# Designing a minibinder for the toxin RelE

The target is the bacterial addiction module toxin RelE.

Target sequence: MRVFKTKPFTRFARKEGINDAKLVEAVLEMEKGLDVVDMGGGLFKKRVARPGGGKRGGYRTAIAYREGMRSVFLHGFPKNDKANLTDEELAQLKKFAKLYL

Starting binder sequence: QKPLPVLEIEVYFLKKSGKILVIIKGPDVTNKQYKKYEKILKKKFKGVKFKVKDNKLYLIAKTMKEALNVMFEVDDLVWAQ

Modelled complex:
């Protein structure tokens, strides 16, 4: 299993205290279809559990994913951010996802 | 210790040459380890230029597909430890 993270995502993960074990666990959950939304073009929105957080807690992340091949964590969303991506944000993330796929 | 590292990557498109620069960093991957990997990578990816510095692996590839293939090999080498 190949899991990578971008520099901006690394900065987000460090700030929020999300370790690599949680990232690997999130990819395994995504492969089972748990707490993940297919955004198209190999881009997925995945919730990553917080340390000590409840069932409803967690951080939304954007992942470039190709089944059985690779996952690249592209972006993390602040906890109190808006629920939905703007069309421009989505297009930009899809462009970045295509780069790694 | 704990989980195997998730490698951090940076990708830059070099406008003048049209080549791809990738910088690879692991939380626990050192210059010594990258130097060992560099020897293997140079044999497999003869058209790619490599540099190891500051616990990072720099590579310059002609295409993004080639760069991705190097990234995958680096990850395989790291996880084989």
């Amino acid at each position: 299993m190949r899991v990578f993270k971008t520099k901006p995502f690394t900065r987000f993960a460090r700030k929020e205290g999300i370790n690599d074990a949680k990232l690997v666990e999130a990819v395994l959950e995504m492969e089972k279809g748990l707490d993940v939304v297919d955004m198209g073009g190999g881009l997925f929105k995945k919730r990553v559990a917080r340390p000590g957080g409840g069932k409803r807690g967690g951080y939304r992340t954007a992942i470039a994913y190709r089944e059985g091949m690779r996952s690249v964590f592209l972006h993390g969303f602040p906890k109190n951010d808006k629920a939905n991506l703007t069309d421009e944000e989505l297009a930009q993330l899809k462009k970045f996802a295509k780069l790694y796929l | 210790q704990k989980p195997l590292p998730v490698l951090e990557i940076e990708v830059y498109f070099l406008k003048k040459s049209g080549k791809i620069l990738v910088i690879i960093k692991g939380p626990d991957v050192t210059n010594k380890q990258y130097k060992k990997y560099e020897k293997i990578l140079k044999k497999k990816f003869k058209g790619v230029k490599f540099k190891v510095k500051d616990n990072k692996l720099y590579l310059i590839a002609k295409t993004m597909k080639e760069a991705l293939n190097v990234m995958f090999e680096v990850d395989d080498l790291v996880w084989a430890q």

All structures and binding outcomes here are computed predictions, not laboratory measurements.

## 1. Binder positions 4, 27 and 49

The first design carries p.Leu4Phe, p.Pro27Glu and p.Lys49Glu. The binder's loop residues Leu4 and Pro27 only graze target Asp20, and its Lys49 has no lasting target contact.

The result is a predicted gain, and all three mutations are kept. Binder Trp79 now rests on target Val24, but neither Phe4 nor Glu49 holds a contact, and Glu27 brings a like charge near target Asp20. These contacts do not clearly explain the gain.

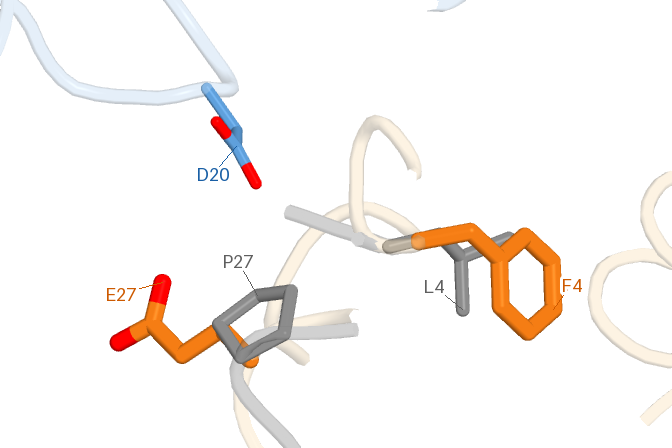
Mutations p.Pro27Glu and p.Leu4Phe near target Asp20, with old side chains gray, new ones orange and target residues blue. Only one of the repeated predictions is pictured each time, with dashes for its possible hydrogen bonds; the text counts only contacts that most of the models share.

## 2. Binder positions 5, 8 and 9

Next come p.Pro5Arg, p.Glu8Gln and p.Ile9Tyr. Pro5 brushes target Asp20. In the binder's first strand, Glu8 touches target Lys5 and Lys7 and hydrogen-bonds to Thr10, while Ile9 lies against target Phe4 and Tyr100 and pairs its backbone with Lys5.

Predicted binding is far weaker, and the mutations are dropped. No reliable pose emerges. Tyrosine may crowd the aromatic site, or the lysines may need an acidic partner.

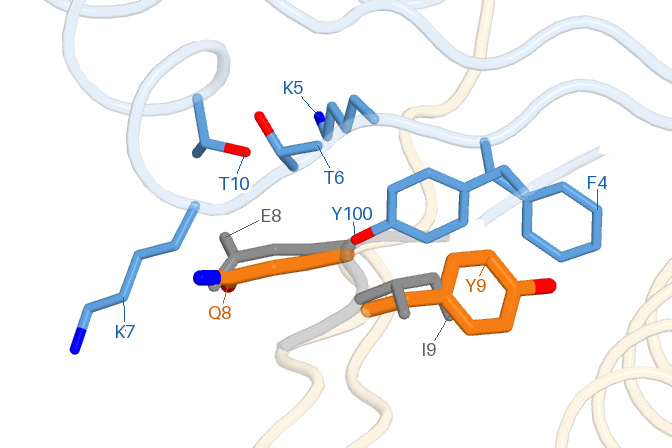
Mutations p.Ile9Tyr and p.Glu8Gln laid onto the earlier pose, with target Phe4, Lys5, Lys7, Thr10 and Tyr100.

## 3. Binder position 72

The single mutation p.Phe72Glu alters the binder's second helix, where Phe72 packs against target Arg2, Phe4 and Arg70.

It is predicted to improve binding and joins the best design so far. Glu72 forms salt bridges with both arginines, and binder Met64 and Leu68 pick up target Tyr100 and Arg70, respectively. A smaller, acidic side chain probably suits this basic patch better than a ring.

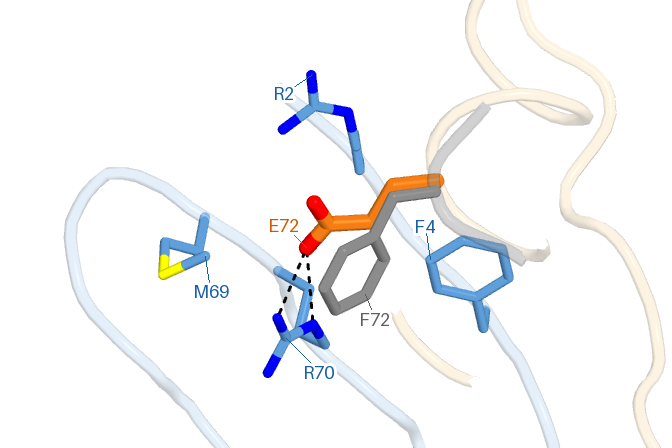
Mutation p.Phe72Glu among target Arg2, Phe4, Met69 and Arg70.

## 4. Binder positions 6, 9 and 75

This design combines p.Val6Lys, p.Ile9Phe and p.Asp75Ile. Val6 nestles against target Val3, Phe4, Lys5, Asp20 and Leu23. Ile9 contacts target Phe4 and Tyr100, and Asp75 meets target Arg2 and Phe4.

A large predicted loss rules the set out, and the binder's placement becomes uncertain. Charge in Val6's partly hydrophobic site or extra bulk at position 9 could be responsible.

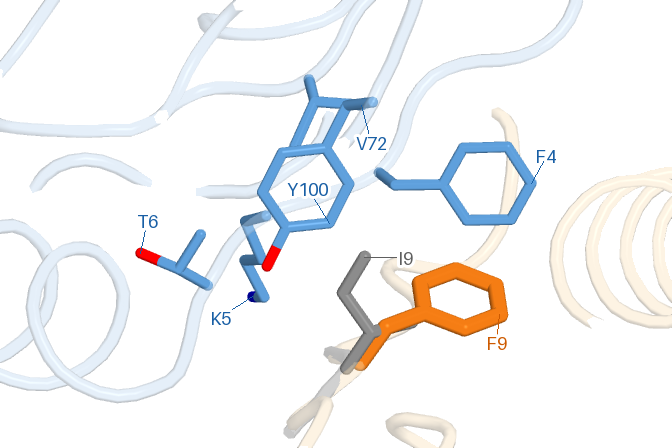
Mutation p.Ile9Phe superimposed on the earlier pose, near target Phe4, Lys5, Val72 and Tyr100.

## 5. Binder position 72

With p.Glu72Trp, the largest aromatic side chain replaces the glutamate that bridges target Arg2 and Arg70.

The design is expected to be a much weaker binder, so Glu72 stays. Trp72 reaches target Arg2, Phe4, Met69 and Arg70, but the salt bridges vanish and binder Leu68 loses Arg70. The ring may be too bulky: touching more residues need not mean fitting better.

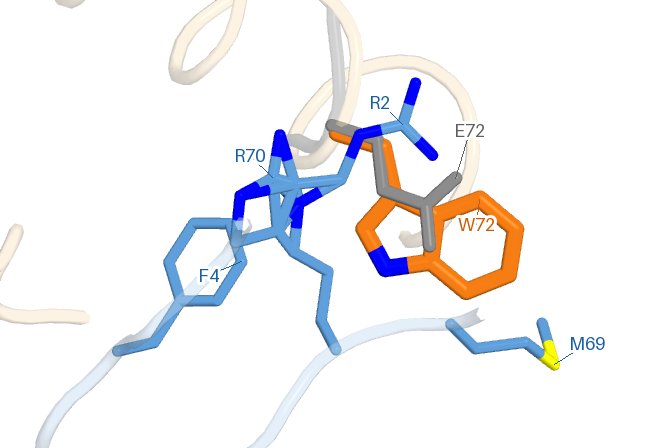
Mutation p.Glu72Trp beside target Arg2, Phe4, Met69 and Arg70.

## 6. Binder positions 27, 72 and 76

Here the mutations are p.Glu27Asp, p.Glu72Asp and p.Asp76Leu. Glu27 sits near target Asp20, Glu72 pairs with target Arg2 and Arg70, and Asp76 also pairs with Arg2.

Predicted binding is about the same, and the best design so far stands. Asp27 remains near the like charge, Asp72 keeps only the bridge to target Arg70, and Leu76 makes no stable contact. Salt bridges to target Arg2 therefore appear dispensable here.

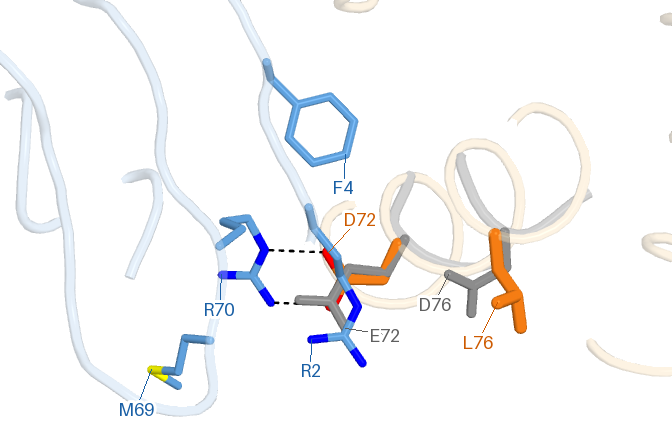
Mutations p.Glu72Asp and p.Asp76Leu with target Arg2, Phe4, Met69 and Arg70.

## 7. Binder position 68

In p.Leu68Asp, an acid replaces a helix leucine that lies against target Arg70 and Tyr100.

This is predicted to impair binding severely and is discarded. Asp68 forms a salt bridge with target Arg70 but leaves Tyr100. Binder Met64 loses target Leu99, and binder Ile9 and Glu10 lose their bonds to target Lys7. The new ion pair apparently cannot replace hydrophobic packing.

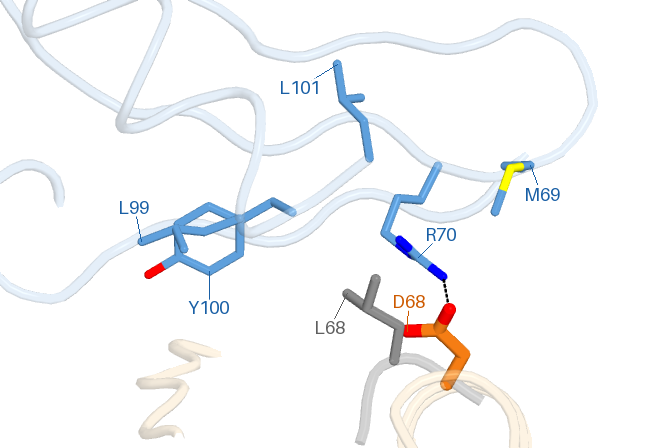
Mutation p.Leu68Asp near target Arg70, Leu99 and Tyr100.

## 8. Binder positions 7 and 72

Two glutamines enter through p.Leu7Gln and p.Glu72Gln. Leu7 covers target Phe4 and makes a backbone hydrogen bond with target Lys5, while Glu72 bridges the target arginines.

Predicted binding falls sharply, and neither mutation is kept. The complex has no dependable pose. A polar amide may cover target Phe4 poorly, though the change at 72 could also contribute.

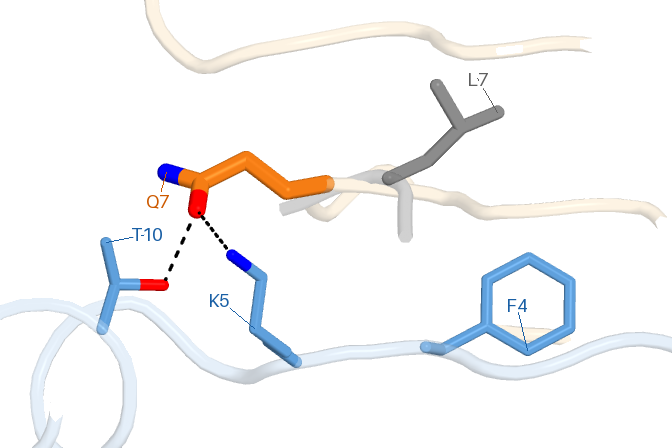
Mutation p.Leu7Gln with target Phe4, Lys5 and Thr10.

## 9. Binder positions 64 and 68

The pair p.Met64Gln and p.Leu68His changes neighboring helix turns. Met64 rests on target Leu99 and Tyr100, and Leu68 on target Arg70 and Tyr100.

The outcome is a predicted loss, so both original residues remain. Gln64 and His68 hydrogen-bond to the target backbone at Lys98 and Leu99, respectively. However, binder Phe13 loses target Leu99, and binder Ile9 and Glu10 again lose bonds to target Lys7. This patch seems to prefer nonpolar partners.

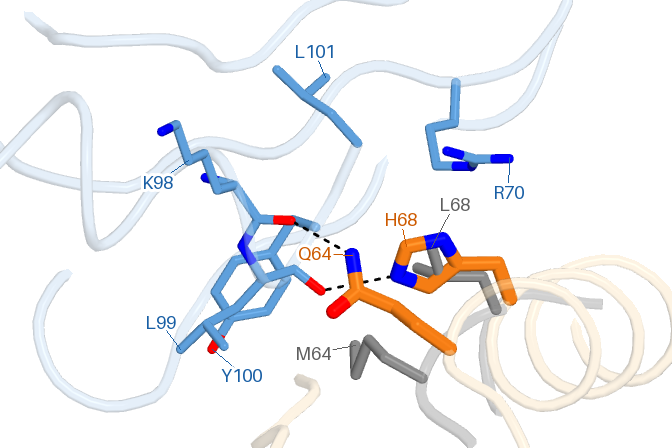
Mutations p.Leu68His and p.Met64Gln against target Arg70, Lys98, Leu99, Tyr100 and Leu101.

## 10. Binder positions 8 and 11

Both p.Glu8Ala and p.Val11Gln fall in the first strand. Glu8 engages target Lys5, Lys7 and Thr10, and Val11 touches target Tyr100.

Predicted binding is much weaker, and the pair is set aside. The binder docks differently, with Ala8 on target Arg2 and Phe4 and Gln11 skimming target Met1, Asp20, Ala21 and Val24. One or both original side chains probably help hold the strand in place.

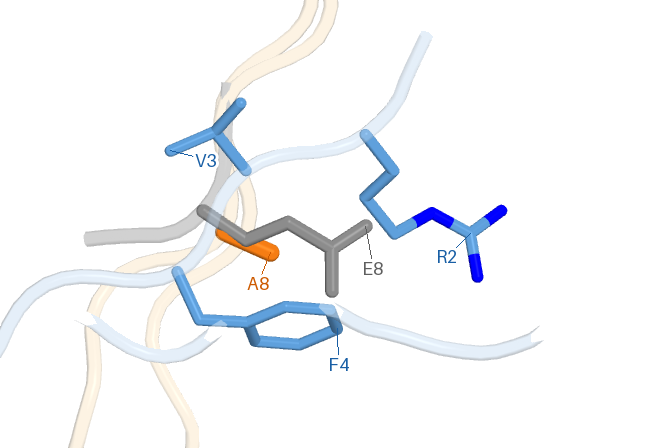
Mutation p.Glu8Ala, with the old binder laid onto the new pose, near target Arg2, Val3 and Phe4.

## 11. Binder positions 8 and 72

Mutations p.Glu8Met and p.Glu72Gln remove two negative charges, one beside target Lys5 and Lys7, the other between target Arg2 and Arg70.

The predicted loss is large, and both glutamates stay. No convincing pose is found. Each replacement of Glu8 has fared badly, suggesting that it matters, but always alongside other mutations.

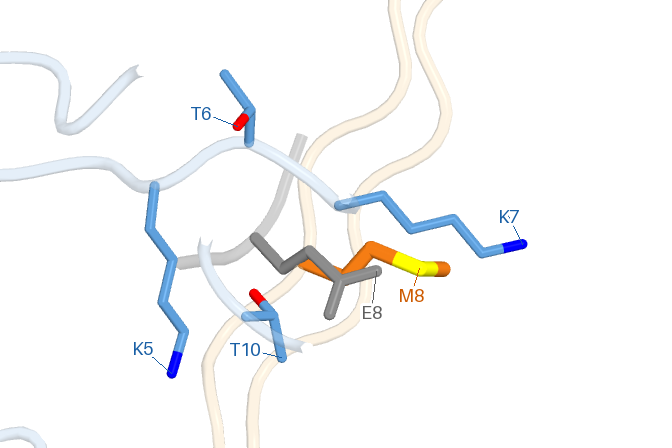
Mutation p.Glu8Met placed on the earlier pose, with target Lys5, Thr6, Lys7 and Thr10.

## 12. Binder position 75

On its own, p.Asp75Leu puts a hydrophobic side chain where aspartate meets target Arg2 and Phe4.

Predicted binding is essentially unchanged, and the mutation is not adopted. Leu75 touches the same residues. Binder Leu7 gains a backbone hydrogen bond to target Val3, while binder Val6 loses one to target Asp20. Position 75 apparently needs no charge.

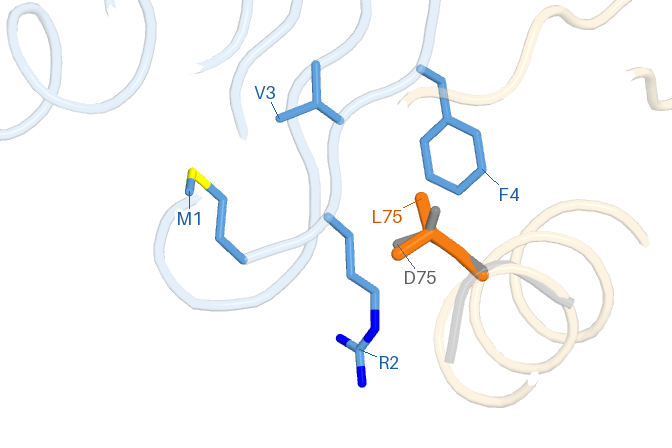
Mutation p.Asp75Leu beside target Met1, Arg2, Val3 and Phe4.

## 13. Binder positions 27 and 75

Next, p.Glu27Gln neutralizes the charge near target Asp20, and p.Asp75Glu lengthens the acid against target Arg2 and Phe4.

There is neither a clear predicted gain nor a loss, so the best design so far holds. Gln27 just brushes target Asp20, and Glu75 adds a hydrogen bond to the backbone of target Val3. The like charge at 27 seems to cost little.

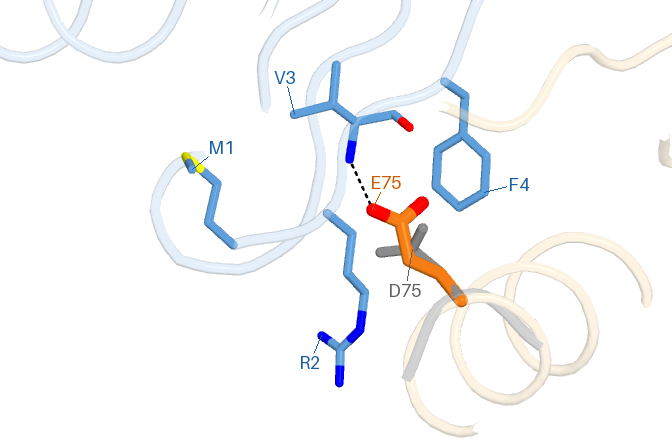
Mutation p.Asp75Glu with target Met1, Arg2, Val3 and Phe4.

## 14. Binder positions 4 and 75

This design introduces p.Phe4Pro and p.Asp75Ser. The binder's Phe4 grazes target Asp20 and Val24, while Asp75 contacts target Arg2 and Phe4.

It is expected to be a stronger binder, and both mutations carry forward. Pro4 settles on target Met1 and Val24, and Ser75 keeps the aspartate's partners. Binder Trp79 reaches target Met1, and binder Leu7 pairs with target Val3. Proline may stiffen the loop and serine may make room, but their contributions cannot be separated.

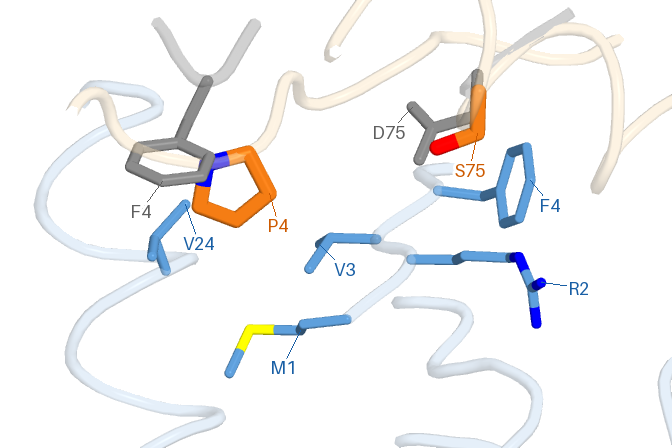
Mutations p.Asp75Ser and p.Phe4Pro near target Met1, Arg2, Phe4 and Val24.

## 15. Binder positions 5, 7 and 10

The mutations are p.Pro5Leu, p.Leu7Met and p.Glu10Tyr. Pro5 lightly touches target Val3, Leu7 covers target Phe4 and pairs with Val3 and Lys5, and Glu10 forms a salt bridge with target Lys7.

Together they are predicted to impair binding and are dropped. Met7 preserves the leucine's contacts and Leu5 adds little, while Tyr10 touches target Lys7 without a salt bridge. Binder Glu8 also loses target Lys7 and Thr10, so disrupted polar contacts are a plausible cause.

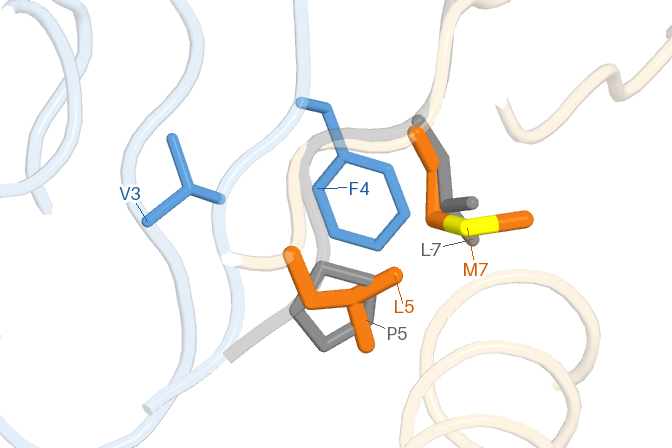
Mutations p.Leu7Met and p.Pro5Leu next to target Val3 and Phe4.

## 16. Binder positions 27, 49 and 72

Three acids are replaced in p.Glu27Lys, p.Glu49Lys and p.Glu72Val. Glu27 lies near target Asp20, Glu49 has no persistent contact, and Glu72 bridges target Arg2 and Arg70.

Predicted binding hardly moves, and the set is not kept. Lys27 only skims target Asp20, Lys49 remains unengaged, and Val72 touches target Arg2. The bridges from position 72 may be optional, unless the other mutations compensate.

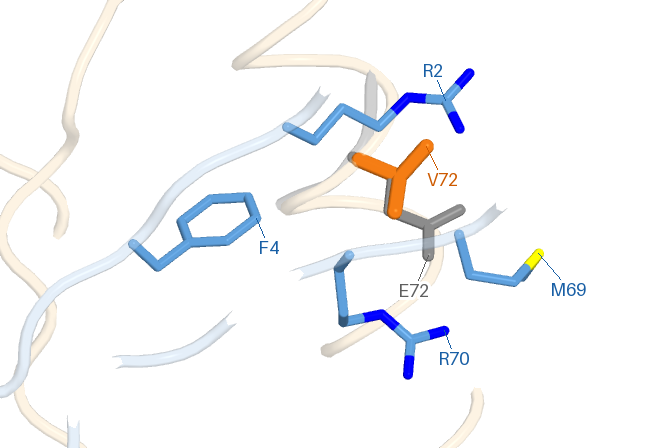
Mutation p.Glu72Val among target Arg2, Phe4, Met69 and Arg70.

## 17. Binder position 72

Alone, p.Glu72Leu removes the charge that pairs with target Arg2 and Arg70.

Predicted binding stays level, and Glu72 is retained. Leu72 packs against target Arg2, Phe4 and Arg70, apparently making up for the lost salt bridges. Since phenylalanine and tryptophan both trail glutamate, avoiding a large ring may matter more here than supplying charge.

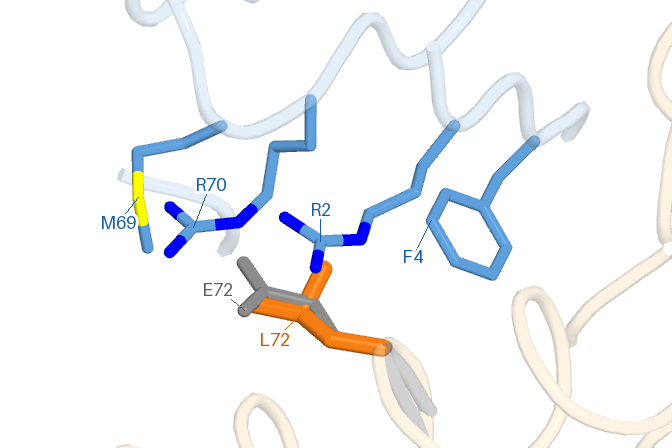
Mutation p.Glu72Leu against target Arg2, Phe4, Met69 and Arg70.

## The best design and what RelE favors

Design 14 is the best overall, with a confidently modelled interface and a large predicted gain over the start. It carries p.Leu4Pro, p.Pro27Glu, p.Lys49Glu, p.Phe72Glu and p.Asp75Ser.

Final binder sequence: QKPPPVLEIEVYFLKKSGKILVIIKGEDVTNKQYKKYEKILKKKFKGVEFKVKDNKLYLIAKTMKEALNVMEEVSDLVWAQ

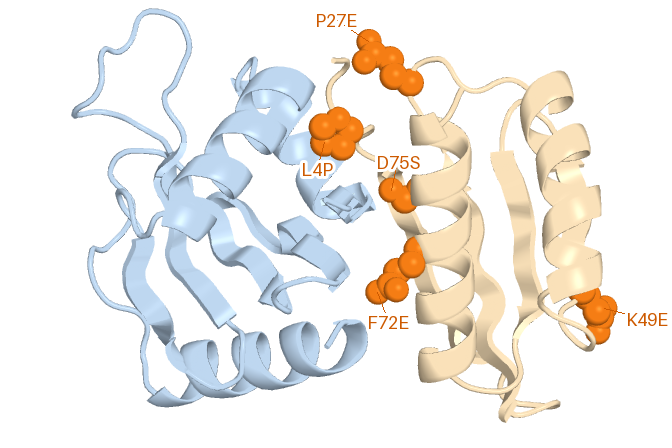
The final complex, with the target pale blue, the binder pale orange and side chains that differ from the start as orange spheres.

The predictions favor a binder strand whose Leu7 and Ile9 pair with the target backbone at Val3, Lys5 and Lys7. They favor hydrophobic side chains at binder positions 6, 7, 9 and 11, and acids at 8 and 10 facing the target's lysines, although these preferences rest on combined mutations.

On the binder's helix, they favor nonpolar Met64 and especially Leu68 against target Leu99, Tyr100 and Arg70. Position 72 accepts glutamate or leucine beside the target arginines. Pro4 and Ser75 are favored as a pair, while positions 27, 49 and 76 appear tolerant.

The predictions disfavor large aromatic rings at binder position 72 and possibly 9, removing the strand's acids, and trading hydrophobic packing around target Tyr100 for polar contacts.